The starting design is a three-helix minibinder set against an HTH arsR-type domain-containing protein from Verrucomicrobiota.

Target: MQSVAPPQPTLWRTCRVLANPLRLQMFGLLLRRPGQTVSAVADHLHQPLALTSLYLRALEARSLLTVRRTGRWVSYRPSPATEPSPSAGLLVALRAAFQHEAEPVETIFRLATAFTHPRRIELFRLLKTGPRKLGQLRAAAHISAWASLRHLKKLEARGFITRQEGLYAVAERTDGLGQELARLAAQ

Starting binder: MSELEDLAAFFERFKPYLRRFVESILGVEVSDEELKEILIENYKAGEFEDLRYDFEIDEEEDELQ

The two are predicted to dock like this:
Amino acid sequence: MQSVAPPQPTLWRTCRVLANPLRLQMFGLLLRRPGQTVSAVADHLHQPLALTSLYLRALEARSLLTVRRTGRWVSYRPSPATEPSPSAGLLVALRAAFQHEAEPVETIFRLATAFTHPRRIELFRLLKTGPRKLGQLRAAAHISAWASLRHLKKLEARGFITRQEGLYAVAERTDGLGQELARLAAQ
Amino acid sequence: MSELEDLAAFFERFKPYLRRFVESILGVEVSDEELKEILIENYKAGEFEDLRYDFEIDEEEDELQ
């Protein structure tokens, strides 16, 4: 019989969490100084405690942070970038972006926005099987012409697809974060 | 809020982003009335919340610069 790996991460939800500069700043802070309390993060970034708590919980819900509760103190650290975490590859790519990019928050924000919609991810998956024209993509994904064009234009603007003479195709990428996001979107 | 009030508020806030998108696709200038018709079409197709999200992202991206 078979053994089937679970196919879908909730990539669009993770990307929506990453598509927020303040949440990325909180994640970057915790990469530099792991194990900070909610109040320490809020104080450092000059943000309200309630908002900070909410955003840290959102990152933890995507397995990007782990939480430790010691009495009444709540602290966060980045999740390990190792197995068996389903986020391990993404965590490696995010750490590398914060380490090597001149503007990591902006870079991560822009790339994450490519995959913030399930329908846009579905269009990307269709293109992973070969180049397609708009009509083929609309029909397969059951979305309107305007929505299809909007999704495709975003994917193109973020460099995940190309368009030549009406034919859309997956673009090759050389950056680690873009490669990992494309890999996750194709699963 | 009523559907008409929601669409009107959306149009007032996001008209520049809708115009930029539509004109880039069509290659010609479009009127406010034509943009409103496209917005309504997206609403009837059940795509309005995704459109709103993308334009909120575009707005935030402009603020990063």
């Amino acid at each position: 019989m078979q053994s089937v790996a679970p196919p879908q991460p909730t990539l669009w939800r993770t990307c929506r969490v990453l598509a927020n500069p303040l949440r990325l700043q909180m994640f970057g802070l915790l990469l530099r100084r792991p194990g900070q309390t909610v109040s320490a993060v809020a104080d450092h970034l000059h943000q309200p405690l309630a908002l900070t708590s909410l955003y840290l919980r959102a990152l933890e819900a995507r397995s990007l942070l782990t939480v430790r509760r010691t009495g009444r103190w709540v602290s966060y650290r980045p999740s390990p970038a190792t197995e068996p975490s389903p986020s391990a590859g993404l965590l490696v790519a995010l750490r590398a972006a914060f380490q090597h990019e001149a503007e990591p928050v902006e870079t991560i924000f822009r790339l994450a926005t490519a995959f913030t919609h399930p329908r846009r991810i579905e269009l990307f998956r269709l293109l992973k099987t070969g180049p397609r024209k708009l009509g083929q993509l609309r029909a397969a994904a059951h979305i309107s012409a305007w929505a299809s064009l909007r999704h495709l234009k975003k994917l193109e603007a973020r460099g995940f697809i190309t368009r030549q003479e009406g034919l859309y195709a997956v673009a090759e990428r050389t950056d680690g974060l873009g490669q990992e996001l494309a890999r996750l979107a194709a699963q | 809020m009523s559907e008409l009030e929601d669409l009107a508020a959306f149009f007032e806030r996001f008209k520049p982003y809708l115009r930029r998108f539509v004109e880039s696709i069509l290659g010609v200038e479009v009127s406010d009335e034509e943009l409103k018709e496209i917005l309504i079409e997206n609403y009837k197709a059940g795509e309005f919340e995704d459109l709103r999200y993308d334009f909120e992202i575009d707005e935030e991206e402009d603020e990063l610069q």

The binder's first two helices gather hydrophobic side chains around the target's W146. Its acidic third helix runs past the target's H117 and several arginines and lysines toward F109 and P21. All structures here are computed, and each change in binding is a model's judgment of the interface, not a measurement. Every trial alters the incumbent, the best binder so far.

Problem: What does V to I at position 22, in the first helix, do?

Solution: Predicted affinity falls. Both side chains pack against the target's W146, so the extra methyl group finds no new partner and may crowd the site.

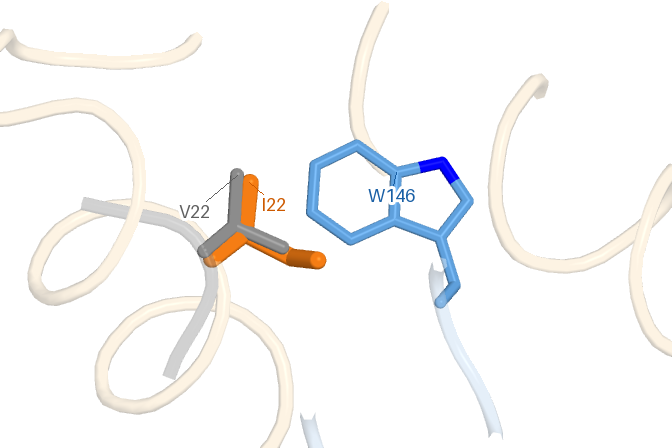
V to I at position 22 beside target W146, with the old side chain gray, the new orange and target residues blue. Throughout, dashed lines are the polar contacts of just the one model drawn; the text follows the consensus of the predictions, so the two can differ.

Problem: How does A to G at position 45, in the second helix, fare with D to E at position 54, in the third?

Solution: The pair scores below the incumbent. The binder shifts, and position 45 loses its faint contact with target S144. D54 formed salt bridges to target R120 and R150, whereas the longer E54 keeps only the first. Glycine may also loosen the helix, so either substitution could be responsible.

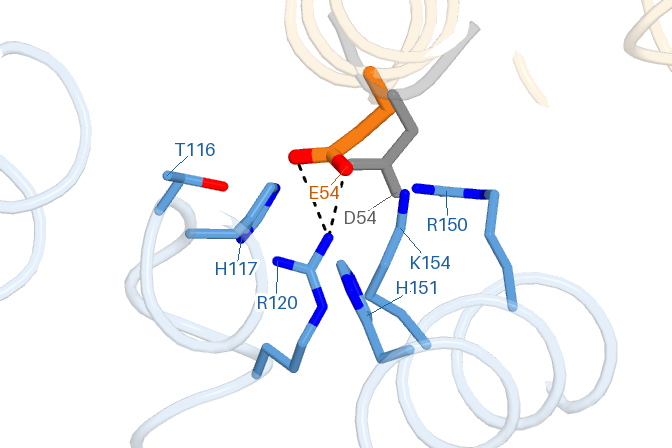
D to E at position 54, with target residues including R120 and R150.

Problem: What follows from D to W at position 58, in the third helix?

Solution: The variant is expected to be a much weaker binder. D58 paired with target K154, which tryptophan's bulky, neutral ring cannot do. The model finds no reliable placement for this binder.

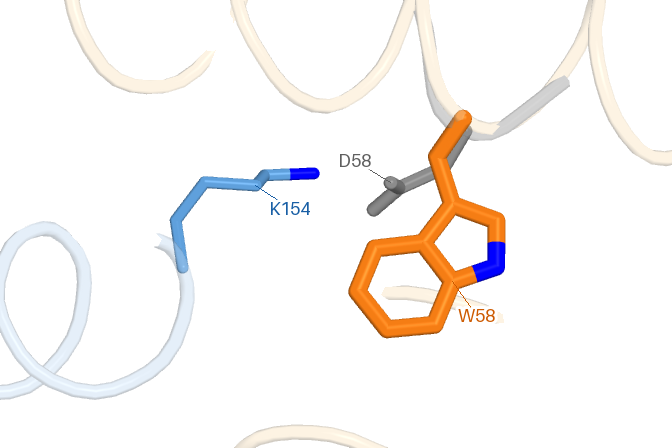
D to W at position 58, overlaid on the earlier pose near target K154.

Problem: Does S to R at position 24, in the first helix, help?

Solution: It is predicted to impair binding. Serine only grazed target K153. Arginine may be repelled by that lysine, though the variant's placement is too uncertain to tell.

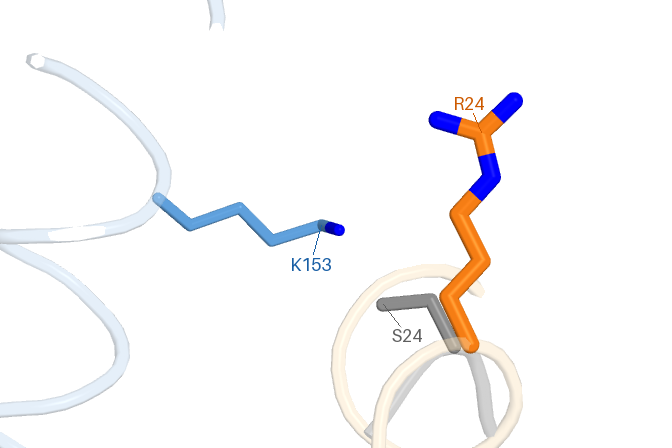
S to R at position 24, overlaid on the earlier pose near target K153.

Problem: What about D to S at position 58 with E to D at position 61, both in the third helix?

Solution: Predicted affinity drops, and the binder docks differently. S58 gives up the salt bridge to target K154. E61 lay against target F109 and paired with R110 and R158, while the shorter D61 pairs with R16 instead. The two effects cannot be separated.

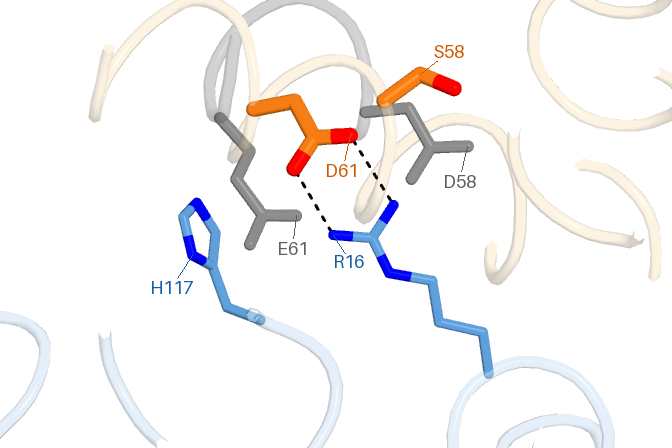
D to S at position 58 and E to D at position 61, with the old binder overlaid on the new pose near target R16 and H117.

Problem: How does the complex respond to D to F at position 54?

Solution: The substitution is predicted to destabilize it severely, and no dependable pose emerges. Phenylalanine removes the charge that engaged target R120 and R150, probably leaving a greasy ring in a polar site.

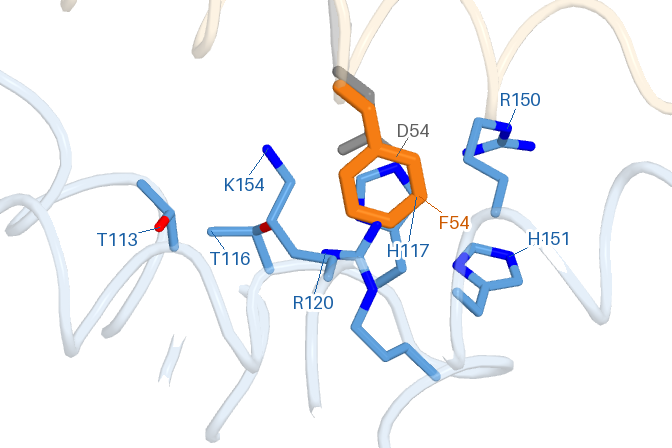
D to F at position 54, overlaid on the earlier pose near target R120 and R150.

Problem: What comes of D to E at position 50 with I to L at position 57, both in the third helix?

Solution: The pair is predicted to improve binding and becomes the incumbent. E50 loses a backbone hydrogen bond to target H117 but still packs there, adding a salt bridge to R150 and a hydrogen bond to H151. L57 keeps isoleucine's contacts with target F109 and T113 and adds A19. Either the longer acid or the reshaped hydrophobe could account for the gain.

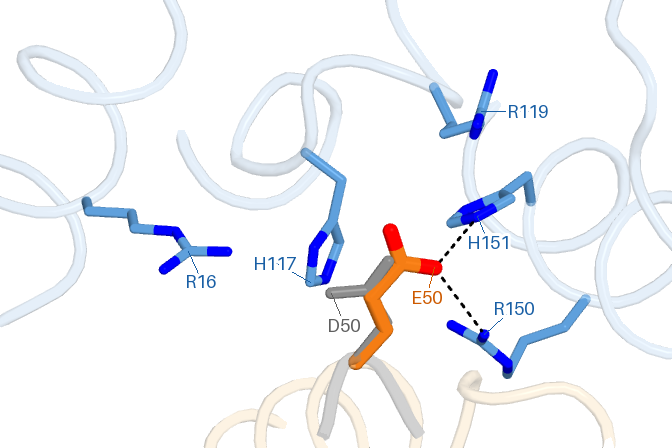
D to E at position 50, with target residues including H117, R150 and H151.

Problem: How does S to D at position 24 fare with L to F at position 51, in the third helix?

Solution: The variant scores far below the incumbent. The binder adopts another pose, in which F51 lies against the target's L51, L54 and Y55, rather than R150 as leucine did. D24 makes a backbone hydrogen bond with target R13. This trial alone cannot assign the loss to either substitution.

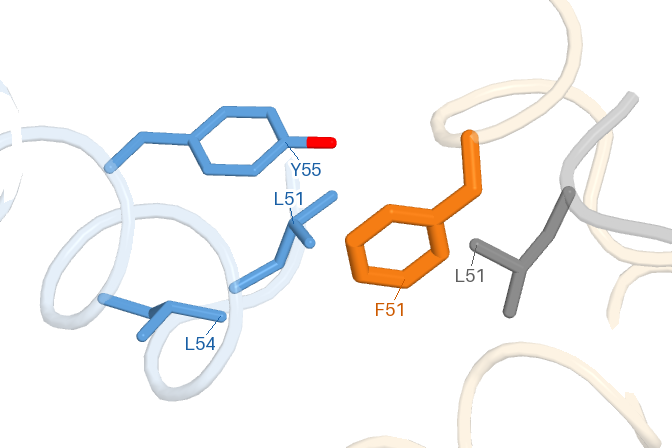
L to F at position 51, with the old binder overlaid on the new pose beside the target's L51, L54 and Y55.

Problem: What happens with L to D at position 51 and E to I at position 61?

Solution: Predicted affinity falls steeply, and the binder cannot be placed with confidence. One substitution removes the leucine resting on target R150, and the other removes the acid that paired with R110 and R158. Both losses may matter.

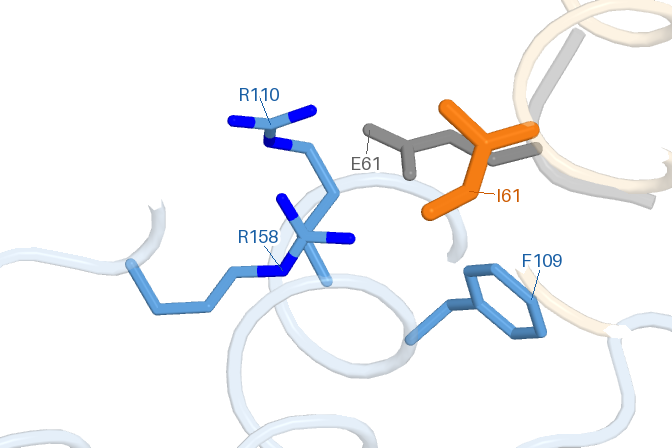
E to I at position 61, overlaid on the earlier pose near target F109, R110 and R158.

Problem: What is the effect of N to V at position 42, in the second helix?

Solution: The variant is expected to be a much stronger binder and takes over as incumbent. Both residues only brush target W146, so direct contacts do not explain the gain. Valine may better suit the hydrophobic cluster nearby. Elsewhere, binder E47 now packs against target S144, and E50 trades its R150 salt bridge for a backbone hydrogen bond to H117.

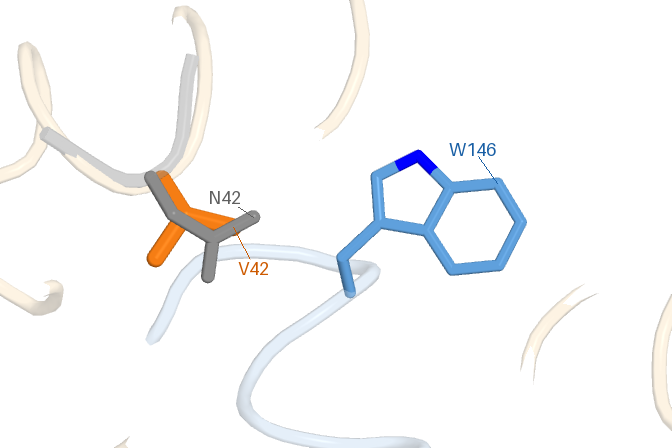
N to V at position 42 beside target W146.

Problem: How about E to D at position 50 with L to K at position 51?

Solution: Together they are predicted to impair binding badly, leaving the pose unresolved. E50 lay against target H117, and L51 against R150. Since the starting design accommodates D50, a lysine beside that arginine is the likelier cause, but it is not tested alone.

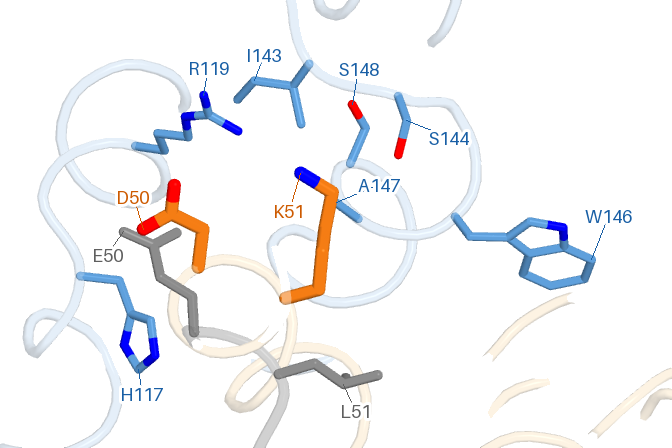
E to D at position 50 and L to K at position 51, overlaid on the earlier pose near target H117, S144 and A147.

Problem: What does Q to M at position 65, the binder's tail end, do?

Solution: It scores below the incumbent. Glutamine hydrogen-bonded to target E106, while methionine lacks the amide and finds no lasting partner.

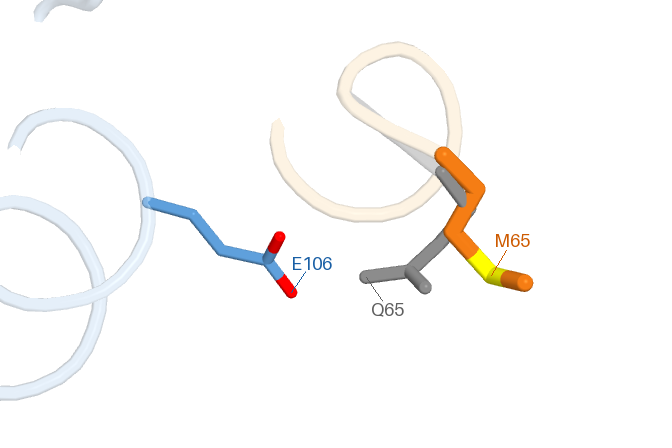
Q to M at position 65 near target E106.

Problem: Does I to V at position 38, in the second helix, change the fit?

Solution: It is predicted to destabilize the complex. Valine still touches target W146, and binder E41 gains a hydrogen bond to it, but the smaller side chain probably fills the space less well.

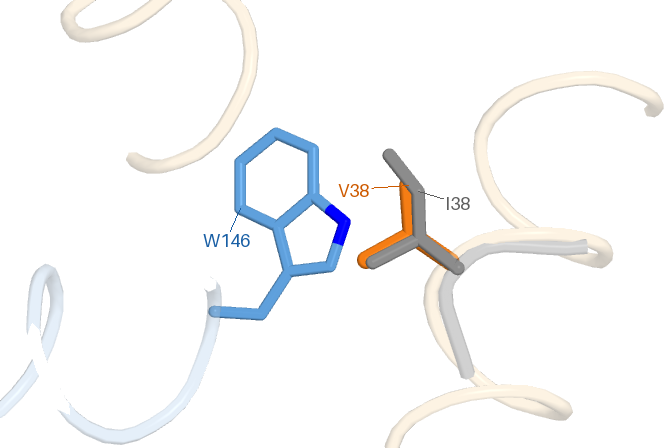
I to V at position 38 beside target W146.

Problem: What does L to F at position 51 do by itself?

Solution: Predicted affinity rises, making this the incumbent. The broader ring keeps leucine's contact with target R150 and also reaches A147. This casts suspicion on D24 in the earlier pairing, although position 42 has also changed since then.

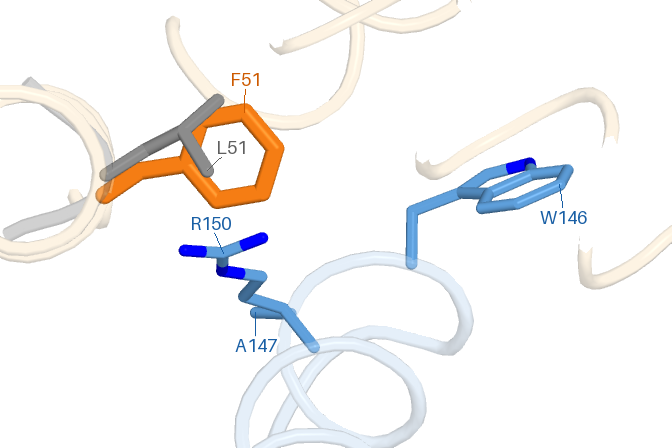
L to F at position 51 beside target W146, A147 and R150.

Problem: How does E to I at position 60, in the third helix, fare?

Solution: It scores far below the incumbent. Isoleucine packs against target P21 and F109 just as glutamate did, so local contacts offer no explanation. Farther away, binder F21 loses target W146, L149 and K153, while I25, V42 and F51 gain contacts, suggesting a costly rearrangement.

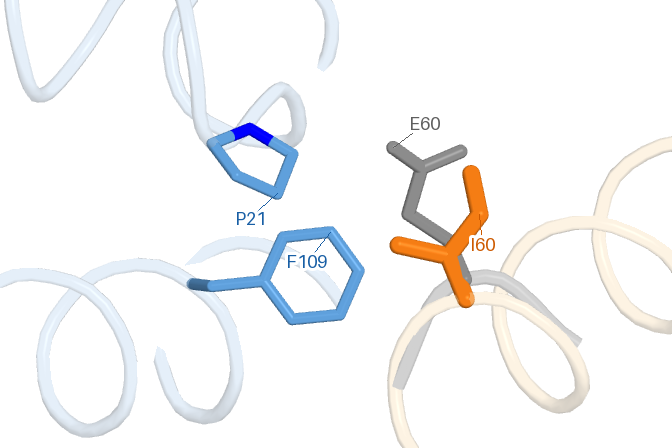
E to I at position 60 beside target P21 and F109.

The best design carries V42, E50, F51 and L57, and scores far above the start with a confidently predicted interface.

Final binder: MSELEDLAAFFERFKPYLRRFVESILGVEVSDEELKEILIEVYKAGEFEEFRYDFELDEEEDELQ

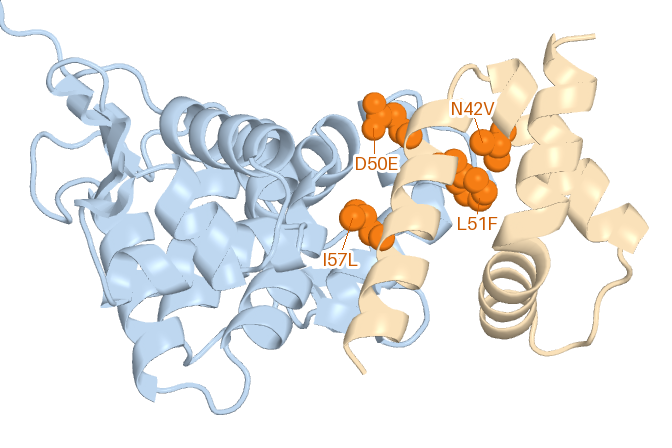
The final complex, with the target pale blue, the binder pale orange and side chains changed from the start as orange spheres.

The predictions favor a closely fitted hydrophobic cluster around target W146, built from binder F21, V22, I25, L26 and I38, with V42 nearby. Along the third helix, they favor an aromatic F51 against target A147 and R150, and support E50 by H117 together with L57 by T113. Binder E47 supplies hydrogen bonds to target S144, and L64 covers P21 and F109.

The target's positive charges appear to call for acids: D54 for R120 and R150, D58 for K154, and E61 for R110 and R158. Glutamate at 60 and glutamine at 65 are also worth keeping. The predictions argue against replacing these acids with hydrophobic residues, resizing V22 or I38, or putting a charge at position 24 or 51, though the case at 51 rests on paired substitutions.